# Binding the phenylalanine-lined helices of a DUF1311 domain-containing protein

A row of aromatic rings makes a tempting surface for a binder, but a demanding one. On this target, Phe64, Phe68 and Phe72 sit along helical surface, with Leu60, Ile28 and Ala24 extending the nonpolar area. Charged residues interrupt it: Asp54, Arg56, Lys76, Arg79 and Asp80. A binder must cover the greasy parts without burying charge badly or bringing like charges together.

The target is a DUF1311 domain-containing protein from Campylobacterota. The binder is an 88-residue minibinder whose two helices share the contact surface. Structures and binding effects alike are computed here, not measured.

Target sequence: MKKFLLLAIVSLAFADMKTSQIVAIDAIIQTYKSRLACLENNEANFCIDKFPLDQRSDTLAKTFAMSFPKAFYASKLQRDIKILEKQKLCFGRAVSEIEAKKCFNQF

Starting binder sequence: MSKEEKRKKAVEEAKKNILKRLAYRFMDGFERDYEFYFRLYIYALKKKKKKKKGGEDEEEEIDDEEIEKEAKEEMKKIIKKLLKILEE

Folding the sequences together gives this model.
């Protein structure tokens, strides 16, 4: 009885961790896609402020976008979305914590 | 703390960590693919200089040696600034 309860608790903890990663990845992807659409007609700083993520990330994004043309920032967003989509699939496939840990750095 | 609050905090922590890993990966790739970003920066500088002059004088106004010198110095400054922000 205790062994089955312990296995169930560990399984639920693993599922919660995967869900948190997948939800976080999706949120970033949607923000990046919103910024991409915004960039078609707007300056990069405006689009970053309109669709914020966190302070450090947004400061980095603004510094990059001020230093390089708008098209470079758009290209970076597109590449990051591709990486994130692959990581999302990796987490979706993972059946163990060891497999999930590999998803963090694979891509 | 409620179940919903715990889940929201877990998602926010995951977002922060994912964004940090993406930033480090970008800086590693920036170093690895420096020549690519350097050439893109030069292209952008040439386009900016032509727009600033309103120009049709493309051949007369752009000294490749001077623009590459400018780009090299500016790229150093940009890389330093990005690394400083990343490590805060």
């Amino acid at each position: 009885m205790k062994k089955f309860l312990l296995l169930a608790i560990v399984s639920l903890a693993f599922a919660d961790m995967k869900t948190s990663q997948i939800v976080a990845i999706d949120a970033i992807i949607q923000t990046y896609k919103s910024r991409l659409a915004c960039l078609e007609n707007n300056e990069a700083n405006f689009c970053i402020d309109k669709f914020p993520l966190d302070q450090r990330s947004d400061t980095l994004a603004k510094t990059f976008a001020m230093s390089f043309p708008k098209a470079f920032y758009a290209s970076k967003l597109q590449r990051d979305i591709k990486i994130l989509e692959k990581q999302k699939l990796c987490f979706g496939r993972a059946v163990s914590e060891i497999e999930a840990k590999k998803c963090f750095n694979q891509f | 703390m409620s179940k919903e609050e715990k889940r929201k905090k877990a998602v926010e922590e995951a977002k922060k960590n994912i964004l940090k890993r993406l930033a480090y990966r970008f800086m590693d790739g920036f170093e690895r693919d420096y020549e690519f970003y350097f050439r893109l920066y030069i292209y952008a500088l040439k386009k900016k200089k032509k727009k600033k002059k309103g120009g049709e004088d493309e051949e007369e106004e752009i000294d490749d040696e001077e623009i590459e010198k400018e780009a090299k110095e500016e790229m150093k400054k940009i890389i330093k600034k990005l690394l400083k922000i990343l490590e805060e």

## The rim at Asp54 and Arg56, and the middle of the first helix

The first variant combined lysine 16 to asparagine with glutamate 88 to glutamine. Lys16, on the binder's first helix, made only slight contact with the target's Asp54, and Glu88, at the binder's tail, had an equally light touch on Arg56. Computed binding was essentially unchanged, and the parent sequence stayed as it was. Asn16 remained at the edge of Asp54, while the backbone of Gln88 hydrogen-bonded to Arg56. Both swaps removed a charge facing an opposite one, but with such light contacts, little was probably at stake.

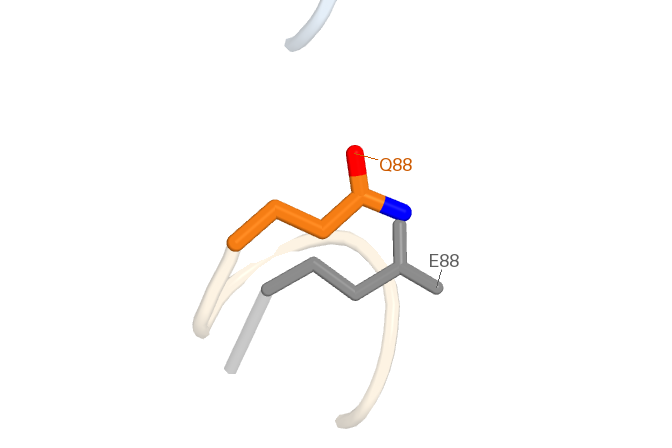
Close-up of glutamate 88 to glutamine, with the old side chain gray and the new one orange; target residues are shown in blue, but none is close enough to be drawn. Each close-up shows one of several predicted models, with close polar atoms joined by dashes; only those that persist from model to model count as bonds in the text.

The next variant changed two neighbors on the first helix: arginine 25 to tyrosine and phenylalanine 26 to isoleucine. Arg25 lay against the target's Ile83 and Phe107 and hydrogen-bonded to the backbone of Phe107; Phe26 covered Phe64 and Lys76. Predicted affinity fell sharply, so neither swap was kept. Tyr25 held both nonpolar contacts but lost the hydrogen bond, and Ile26 kept Lys76 but lost Phe64. Losing an aromatic ring against Phe64 may have contributed, though the pair cannot be separated.

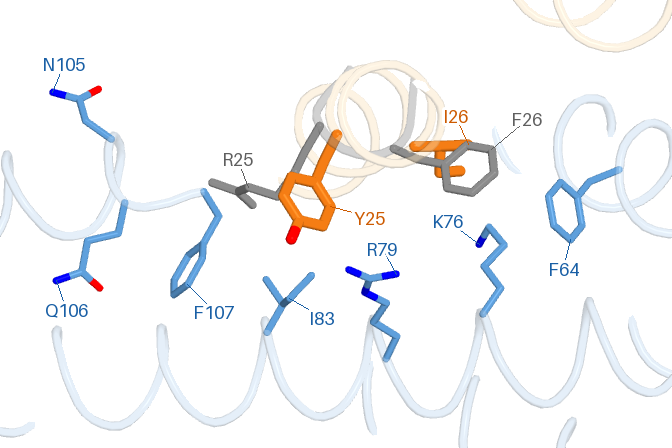
Close-up of arginine 25 to tyrosine and phenylalanine 26 to isoleucine, near the target's Phe64, Lys76, Ile83 and Phe107.

## The aromatic strip: Phe64, Phe68 and Phe72

Here leucine 40 to valine, on the first helix, was paired with leucine 82 to methionine, on the second. Leu40 rested on the target's Phe72, and Leu82 on Leu60, Thr63 and Phe64. Computed binding went up, and both swaps were carried into the parent sequence. Val40 now met Phe68, Pro69 and Phe72, while Met82 kept all of its predecessor's contacts. Nearby, the binder's Phe36 gained Phe72, and Tyr37 gained Phe64 and Phe68. Broader nonpolar cover of the strip is a plausible reason, but the contacts do not say which swap brought it.

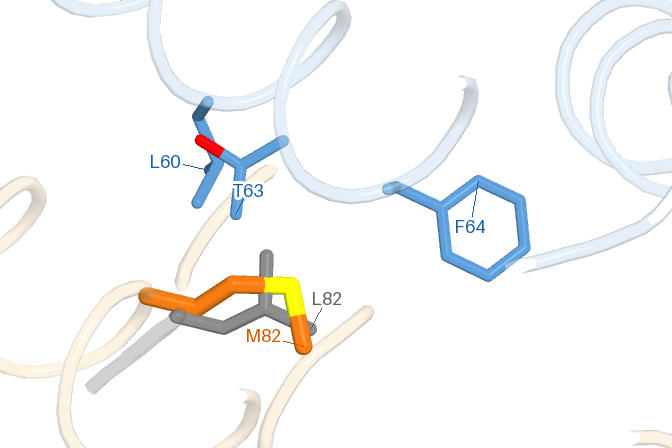
Close-up of leucine 82 to methionine, with the target's Leu60, Thr63 and Phe64.

Tyrosine 37 to tryptophan then came with lysine 80 to aspartate. In the new parent, Tyr37 lay on the target's Phe64 and Phe68, whereas the binder's Lys80 had no steady contact. The combination was computed to be strongly unfavorable and was dropped. Trp37 found no steady partner, the binder's Asp80 only grazed Phe68, and the whole binder shifted, with Phe30 losing its hold on Phe68. The larger tryptophan may not have fitted where tyrosine did, but the aspartate could also have contributed.

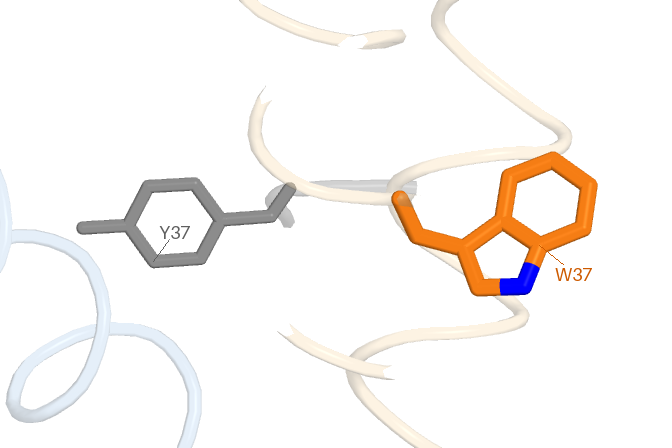
Close-up of tyrosine 37 to tryptophan, with the old binder laid onto the new pose; no target residue is close enough to be drawn.

Two more first-helix positions changed together: lysine 15 to alanine and phenylalanine 30 to arginine. Lys15 ran along the target's Ala24, Ala27 and Ile28, and Phe30 sat on Phe68. Predicted affinity dropped by a large margin, leaving the parent in place. The modelled complex was too uncertain for the new contacts to be read. Placing a positive charge where a ring had met a ring is a likely burden, although the loss of Lys15 was not tested separately.

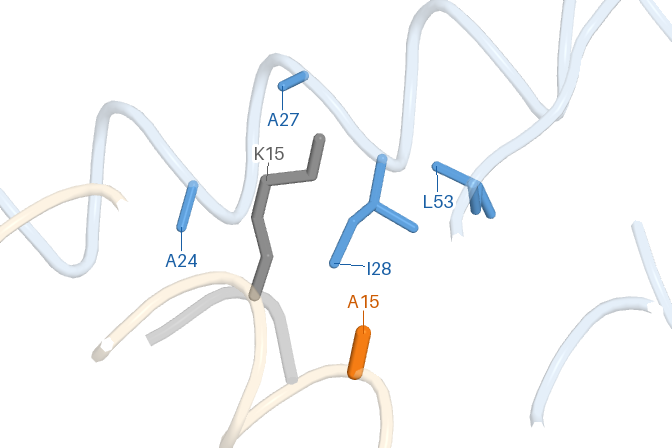
Close-up of lysine 15 to alanine, with the variant laid onto the earlier design's pose, near the target's Ala24, Ala27, Ile28 and Leu53.

## From Gln21 along the first helix to Asp54

Alanine 14 to arginine was tried with isoleucine 18 to valine. Ala14 touched the target's Gln21; Ile18 covered Ala24 and Ile28. Computed binding held about level, so the parent was retained. Arg14 reached Met17, Ser20 and Gln21 and hydrogen-bonded to Gln21, while Val18 kept Ile28 but gave up Ala24. Valine is still nonpolar, which may be why the trimming was tolerated; the extra contacts of Arg14 brought no visible benefit.

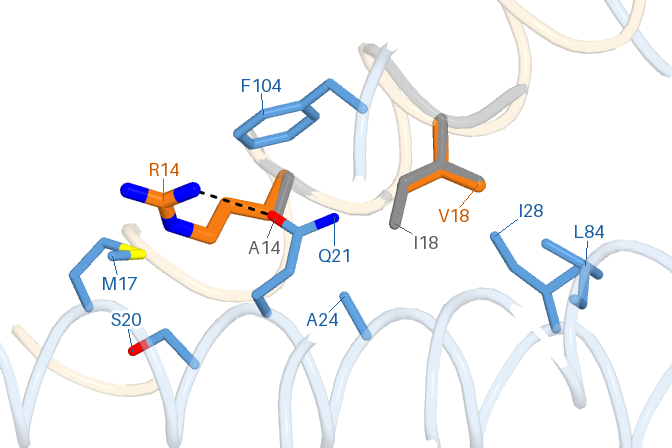
Close-up of alanine 14 to arginine and isoleucine 18 to valine, near the target's Met17, Ser20, Gln21, Ala24 and Ile28.

The following variant joined tyrosine 37 to methionine with isoleucine 85 to valine on the second helix. Tyr37 still lay on the target's Phe64 and Phe68, and Ile85 met Arg56, Thr59 and Leu60. Computed binding went down, and the swaps were discarded. Met37 moved to Phe72, Val85 lost Arg56, and the binder's Phe36 and Val40 both lost Phe72. Its Asp33 formed a salt bridge with Arg79, yet this evidently did not compensate. Weaker cover of the aromatic strip may explain the fall.

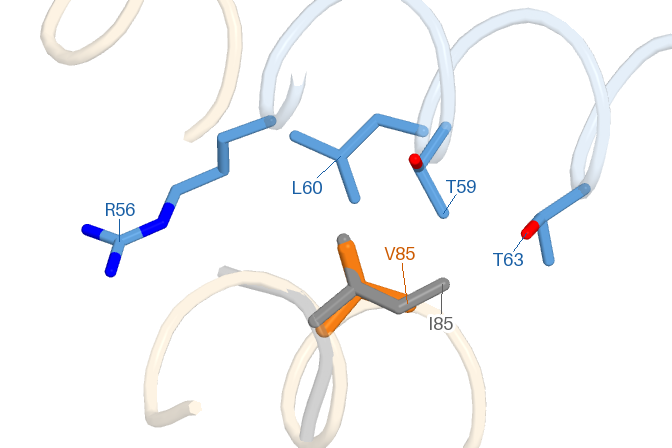
Close-up of isoleucine 85 to valine, with the target's Arg56, Thr59, Leu60 and Thr63.

Lysine 16 to arginine was next combined with leucine 19 to arginine. Lys16 brushed the target's Asp54, and Leu19 nestled among Ile28, Leu53 and Ser57. The result was computed to be far less favorable than the parent, which stood. Arg19 formed a salt bridge with Asp54 and stayed on Leu53 but lost Ile28 and Ser57; Arg16 had no steady contact. The likely cost was a charged group at a largely nonpolar spot, which the salt bridge did not repay.

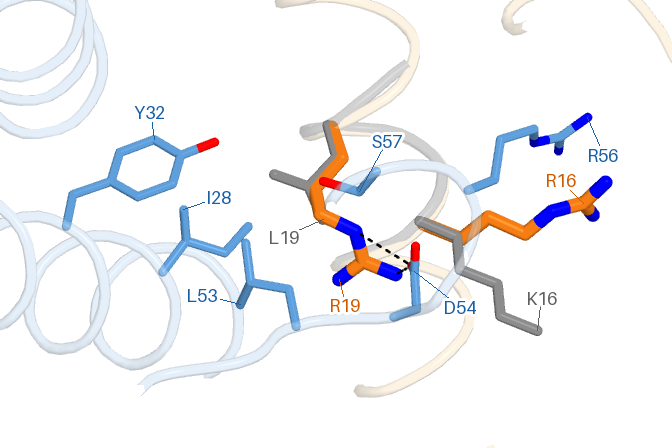
Close-up of leucine 19 to arginine and lysine 16 to arginine, near the target's Ile28, Leu53, Asp54, Arg56 and Ser57.

## Between Ser20 and the Phe107 end

Alanine 10 to glutamine accompanied a second test of tyrosine 37 to methionine. Ala10 had only slight contact with the target's Ser20, and Tyr37 was on Phe64 and Phe68 as before. Predicted affinity fell, and the parent sequence remained. Gln10 gained a hydrogen bond to Ser20, but Met37 again shifted to Phe72, and the binder's Phe36 again lost that residue. With a different partner and the same direction of change, suspicion falls on methionine 37, which lacks tyrosine's aromatic ring.

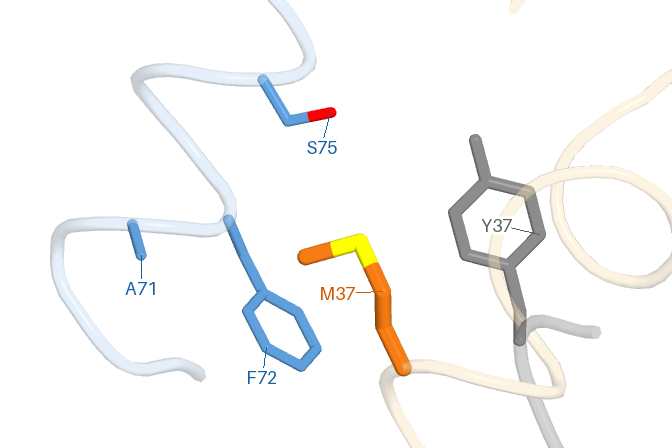
Close-up of tyrosine 37 to methionine, with the old binder laid onto the new pose, near the target's Ala71, Phe72 and Ser75.

Lysine 16 to histidine and lysine 20 to arginine were introduced together. Lys16 was still only at the fringe of the target's Asp54, and Lys20 stood uncomfortably close to the like-charged Arg56. No meaningful change in computed binding followed, so neither was adopted. His16 contacted Asp54 and hydrogen-bonded to it, but Lys15 lost Ala24 and Ala27. Arg20 kept the same positive charge near Arg56, so that repulsion was presumably not relieved.

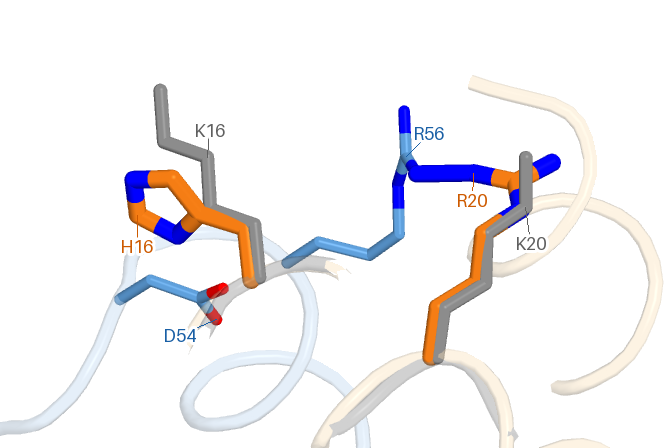
Close-up of lysine 16 to histidine and lysine 20 to arginine, with the target's Asp54 and Arg56.

Leucine 19 to phenylalanine was joined by arginine 25 to glutamate. Leu19 occupied its place by the target's Ile28, Leu53 and Ser57; Arg25 lay on Ile83 and Phe107 and hydrogen-bonded to the latter's backbone. Computed binding went down steeply, and the parent was kept. Phe19 preserved all three contacts and added Asp54, whereas Glu25 retained only Phe107. Reversing the charge at 25 may have hurt, but the bulkier ring at 19 cannot be cleared of blame.

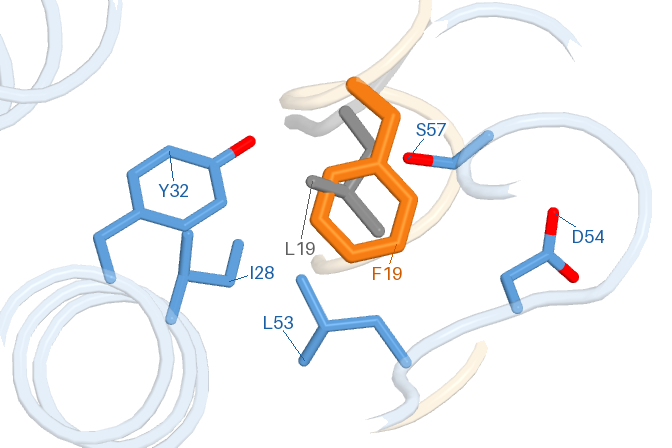
Close-up of leucine 19 to phenylalanine, with the target's Ile28, Tyr32, Leu53, Asp54 and Ser57.

Another pair was lysine 16 to tyrosine and leucine 22 to isoleucine. Lys16 barely engaged the target's Asp54, while Leu22 lay on Ile83 and Leu84. The variant came out level with its parent and was not carried forward. Tyr16 turned to Arg56, with contact and a hydrogen bond; Ile22 kept Leu84 but lost Ile83. Elsewhere, the binder's Arg21 gained Asn105, while Arg25 lost Phe107 and Met82 lost Phe64. Gains and losses may simply have balanced.

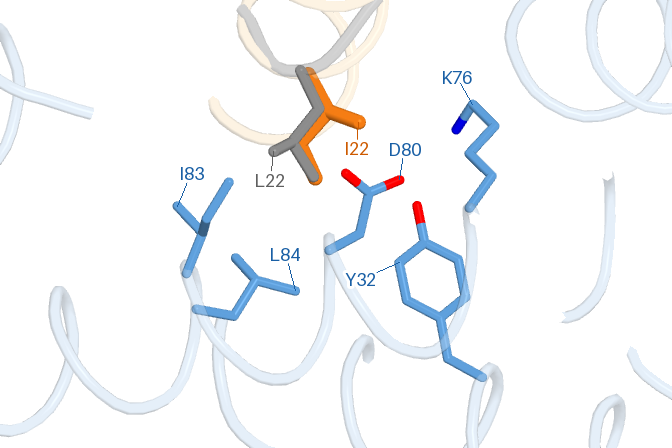
Close-up of leucine 22 to isoleucine, near the target's Tyr32, Lys76, Asp80, Ile83 and Leu84.

## Both helices around Thr63, Phe68 and Pro69

Valine replaced two residues at once: alanine 44 to valine on the first helix, and lysine 81 to valine on the second. Ala44 rested on the target's Pro69 and Lys81 on Thr63. Computed binding was indistinguishable from the parent's, so no update was made. Val44 kept Pro69, Val81 retained only a trace of Thr63, and Met82 lost Phe64. Exchanging one small nonpolar residue for another at 44 would be expected to matter little.

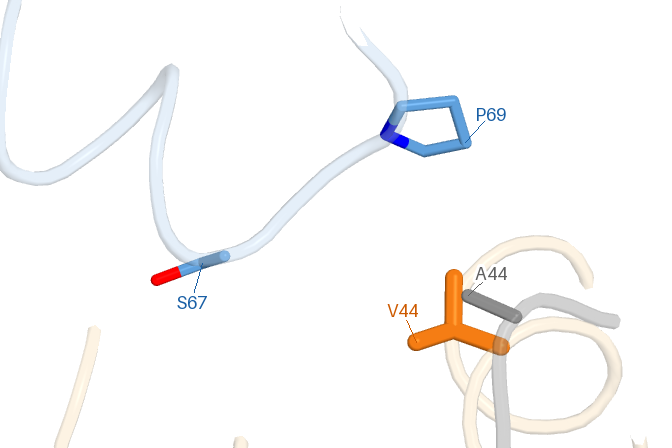
Close-up of alanine 44 to valine, with the target's Ser67 and Pro69.

Methionine was then placed at two sites, with arginine 25 to methionine and phenylalanine 36 to methionine. Arg25 had its contacts with the target's Ile83 and Phe107 plus the backbone hydrogen bond, and Phe36 sat on Phe72. Predicted affinity stayed about where it was, and the parent continued unchanged. Met25 kept both side-chain neighbors without the hydrogen bond, and Met36 kept Phe72. Preserved nonpolar contact probably accounts for the tolerance.

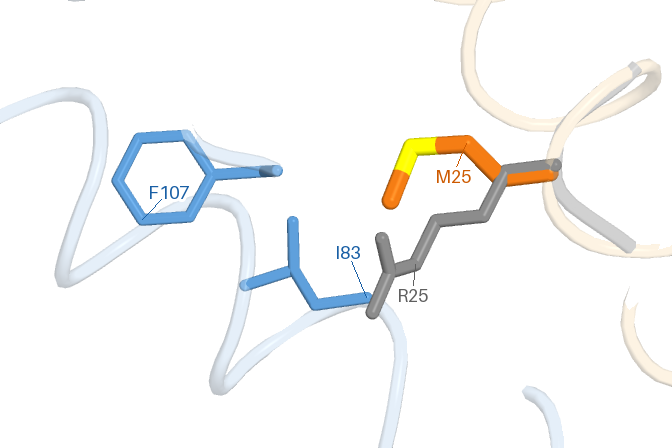
Close-up of arginine 25 to methionine, with the target's Ile83 and Phe107.

Arginine 7 to threonine was coupled to leucine 19 to isoleucine. Arg7 had no steady contact with the target, while Leu19 still met Ile28, Leu53 and Ser57. The pair was computed to be unfavorable and was set aside. Thr7 also touched nothing steadily; Ile19 kept Ile28 and Leu53 but lost Ser57. Since position 7 lay outside the contacts, the changed side-chain shape at 19 is the likelier cause.

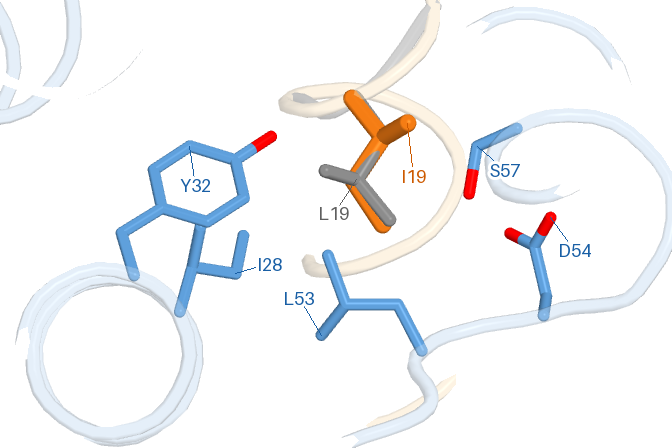
Close-up of leucine 19 to isoleucine, with the target's Ile28, Tyr32, Leu53, Asp54 and Ser57.

Tyrosine 41 to glutamate, on the first helix, was tested with isoleucine 78 to alanine, on the second. Tyr41 covered the target's Ser67 and Phe68, and Ile78 also touched Ser67. Computed binding declined, and both swaps were left behind. Glu41 had no steady contact, while Ala78 met Phe68 instead of Ser67. A negative charge is a poor substitute for an aromatic ring beside Phe68, although the smaller alanine may have added to the loss.

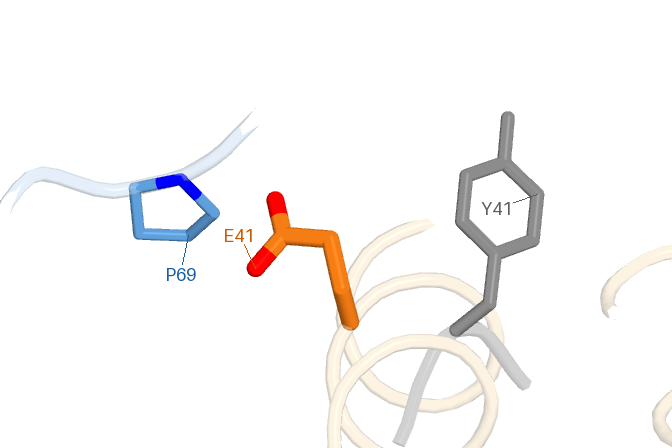
Close-up of tyrosine 41 to glutamate, with the old binder laid onto the new pose, near the target's Pro69.

## Leu60 and its surroundings

Alanine 23 to methionine and alanine 44 to glutamine were both on the first helix. Ala23 made faint contact with the target's Leu60, and Ala44 lay on Pro69. Predicted affinity rose, and both swaps joined the parent sequence. Met23 now touched Arg56, Ser57 and Leu60, while Gln44 kept Pro69. The binder's Ile18, Leu19 and Leu22 also gained contacts with Ile25, Asp54 and Asp80, respectively, though Met82 lost Phe64. The longer nonpolar side chain at 23 offers a sensible explanation, but glutamine 44 was not tested alone.

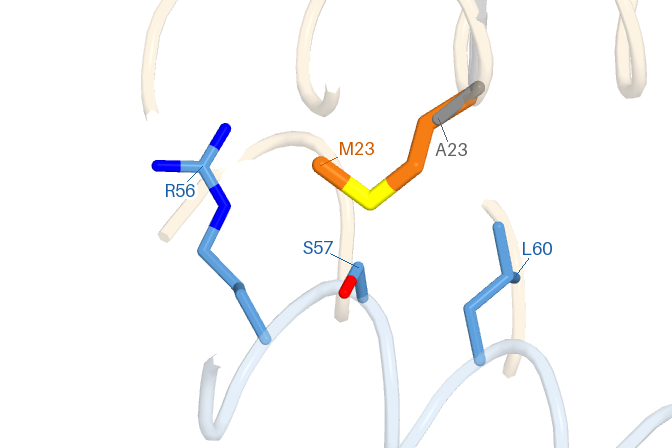
Close-up of alanine 23 to methionine, with the target's Arg56, Ser57 and Leu60.

On this updated parent, alanine 14 to arginine returned, now with asparagine 17 to valine. Ala14 touched the target's Gln21, and Asn17 had no steady contact. Computed binding barely differed, and the parent was kept. Arg14 once more reached Met17, Ser20 and Gln21, with a hydrogen bond to Gln21; Val17 still had no steady partner. Extra polar contact at this edge again seemed to add little.

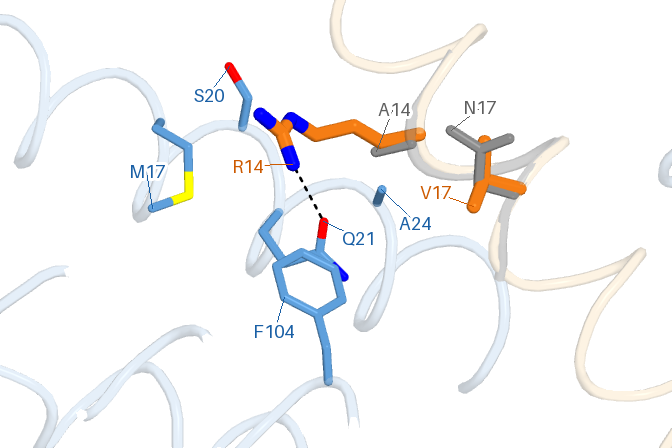
Close-up of alanine 14 to arginine and asparagine 17 to valine, near the target's Met17, Ser20, Gln21, Ala24 and Phe104.

Phenylalanine 30 to asparagine was paired with lysine 81 to arginine. Phe30 now lay on both Phe64 and Phe68 of the target, and Lys81 on Thr63. Computed binding fell heavily, so the parent was not replaced. Asn30 had no steady contact. Arg81 kept Thr63 and hydrogen-bonded to Ser67, and the binder's Asp33 again bridged to Arg79, but Met23 lost Arg56 and Ser57. A small polar group in place of a ring against two phenylalanines is the probable weakness.

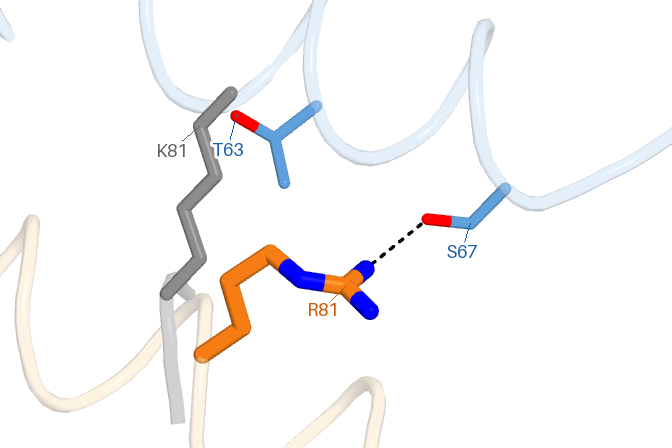
Close-up of lysine 81 to arginine, with the target's Thr63 and Ser67.

## The final design and what this target wants

The best design carried four swaps from the start: alanine 23 to methionine, leucine 40 to valine, alanine 44 to glutamine and leucine 82 to methionine. It was computed to bind far better than the starting sequence.

Final binder sequence: MSKEEKRKKAVEEAKKNILKRLMYRFMDGFERDYEFYFRVYIYQLKKKKKKKKGGEDEEEEIDDEEIEKEAKEEMKKIIKKMLKILEE

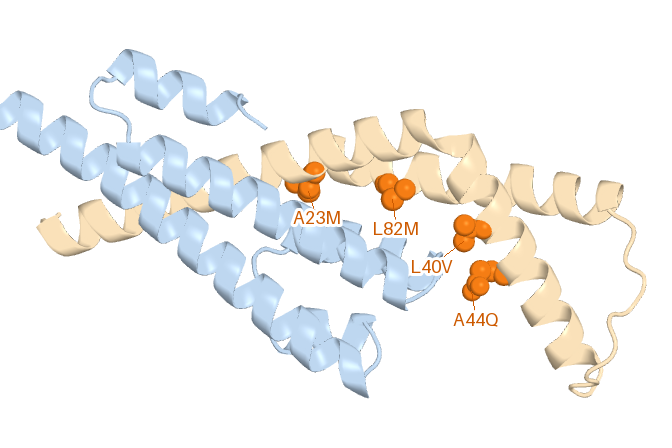
The whole final complex, with the target pale blue, the binder pale orange, and the side chains that differ from the start shown as orange spheres.

The predictions favored an aromatic and nonpolar face against the target's Phe64, Phe68 and Phe72. On the binder, Phe30 and Tyr37 looked most important: every variant that changed either one lost ground. Phe26 and Tyr41 probably belonged to the same group, though each was changed only once, alongside another swap. Valine 40 and methionine 82 suited this face as a pair. Methionine at 36 was tolerated, so not every position there needed a ring.

Toward the target's Ile28, Leu53 and Ser57, leucine was the favored residue at 19. Arginine, phenylalanine and isoleucine all appeared in weaker variants, with isoleucine the most telling because its partner swap lay outside the interface. Near Leu60, methionine 23 appeared helpful, although it arrived with glutamine 44. Valine at 18 and isoleucine at 22 were tolerated.

The edges were more forgiving. Position 16 accepted asparagine, histidine or tyrosine with little predicted effect, and arginine 14 added contacts without a gain. At 25, methionine was tolerated, while tyrosine and glutamate appeared only in losing pairs, so their own effects remain open.

What the predictions advise against is putting charged or small polar groups where the binder meets the phenylalanines, or charge at position 19. New polar contacts are also poor compensation: salt bridges to Asp54 or Arg79 appeared in variants that nonetheless lost predicted affinity. The favored order of work is to secure the nonpolar face first, and then adjust the rim.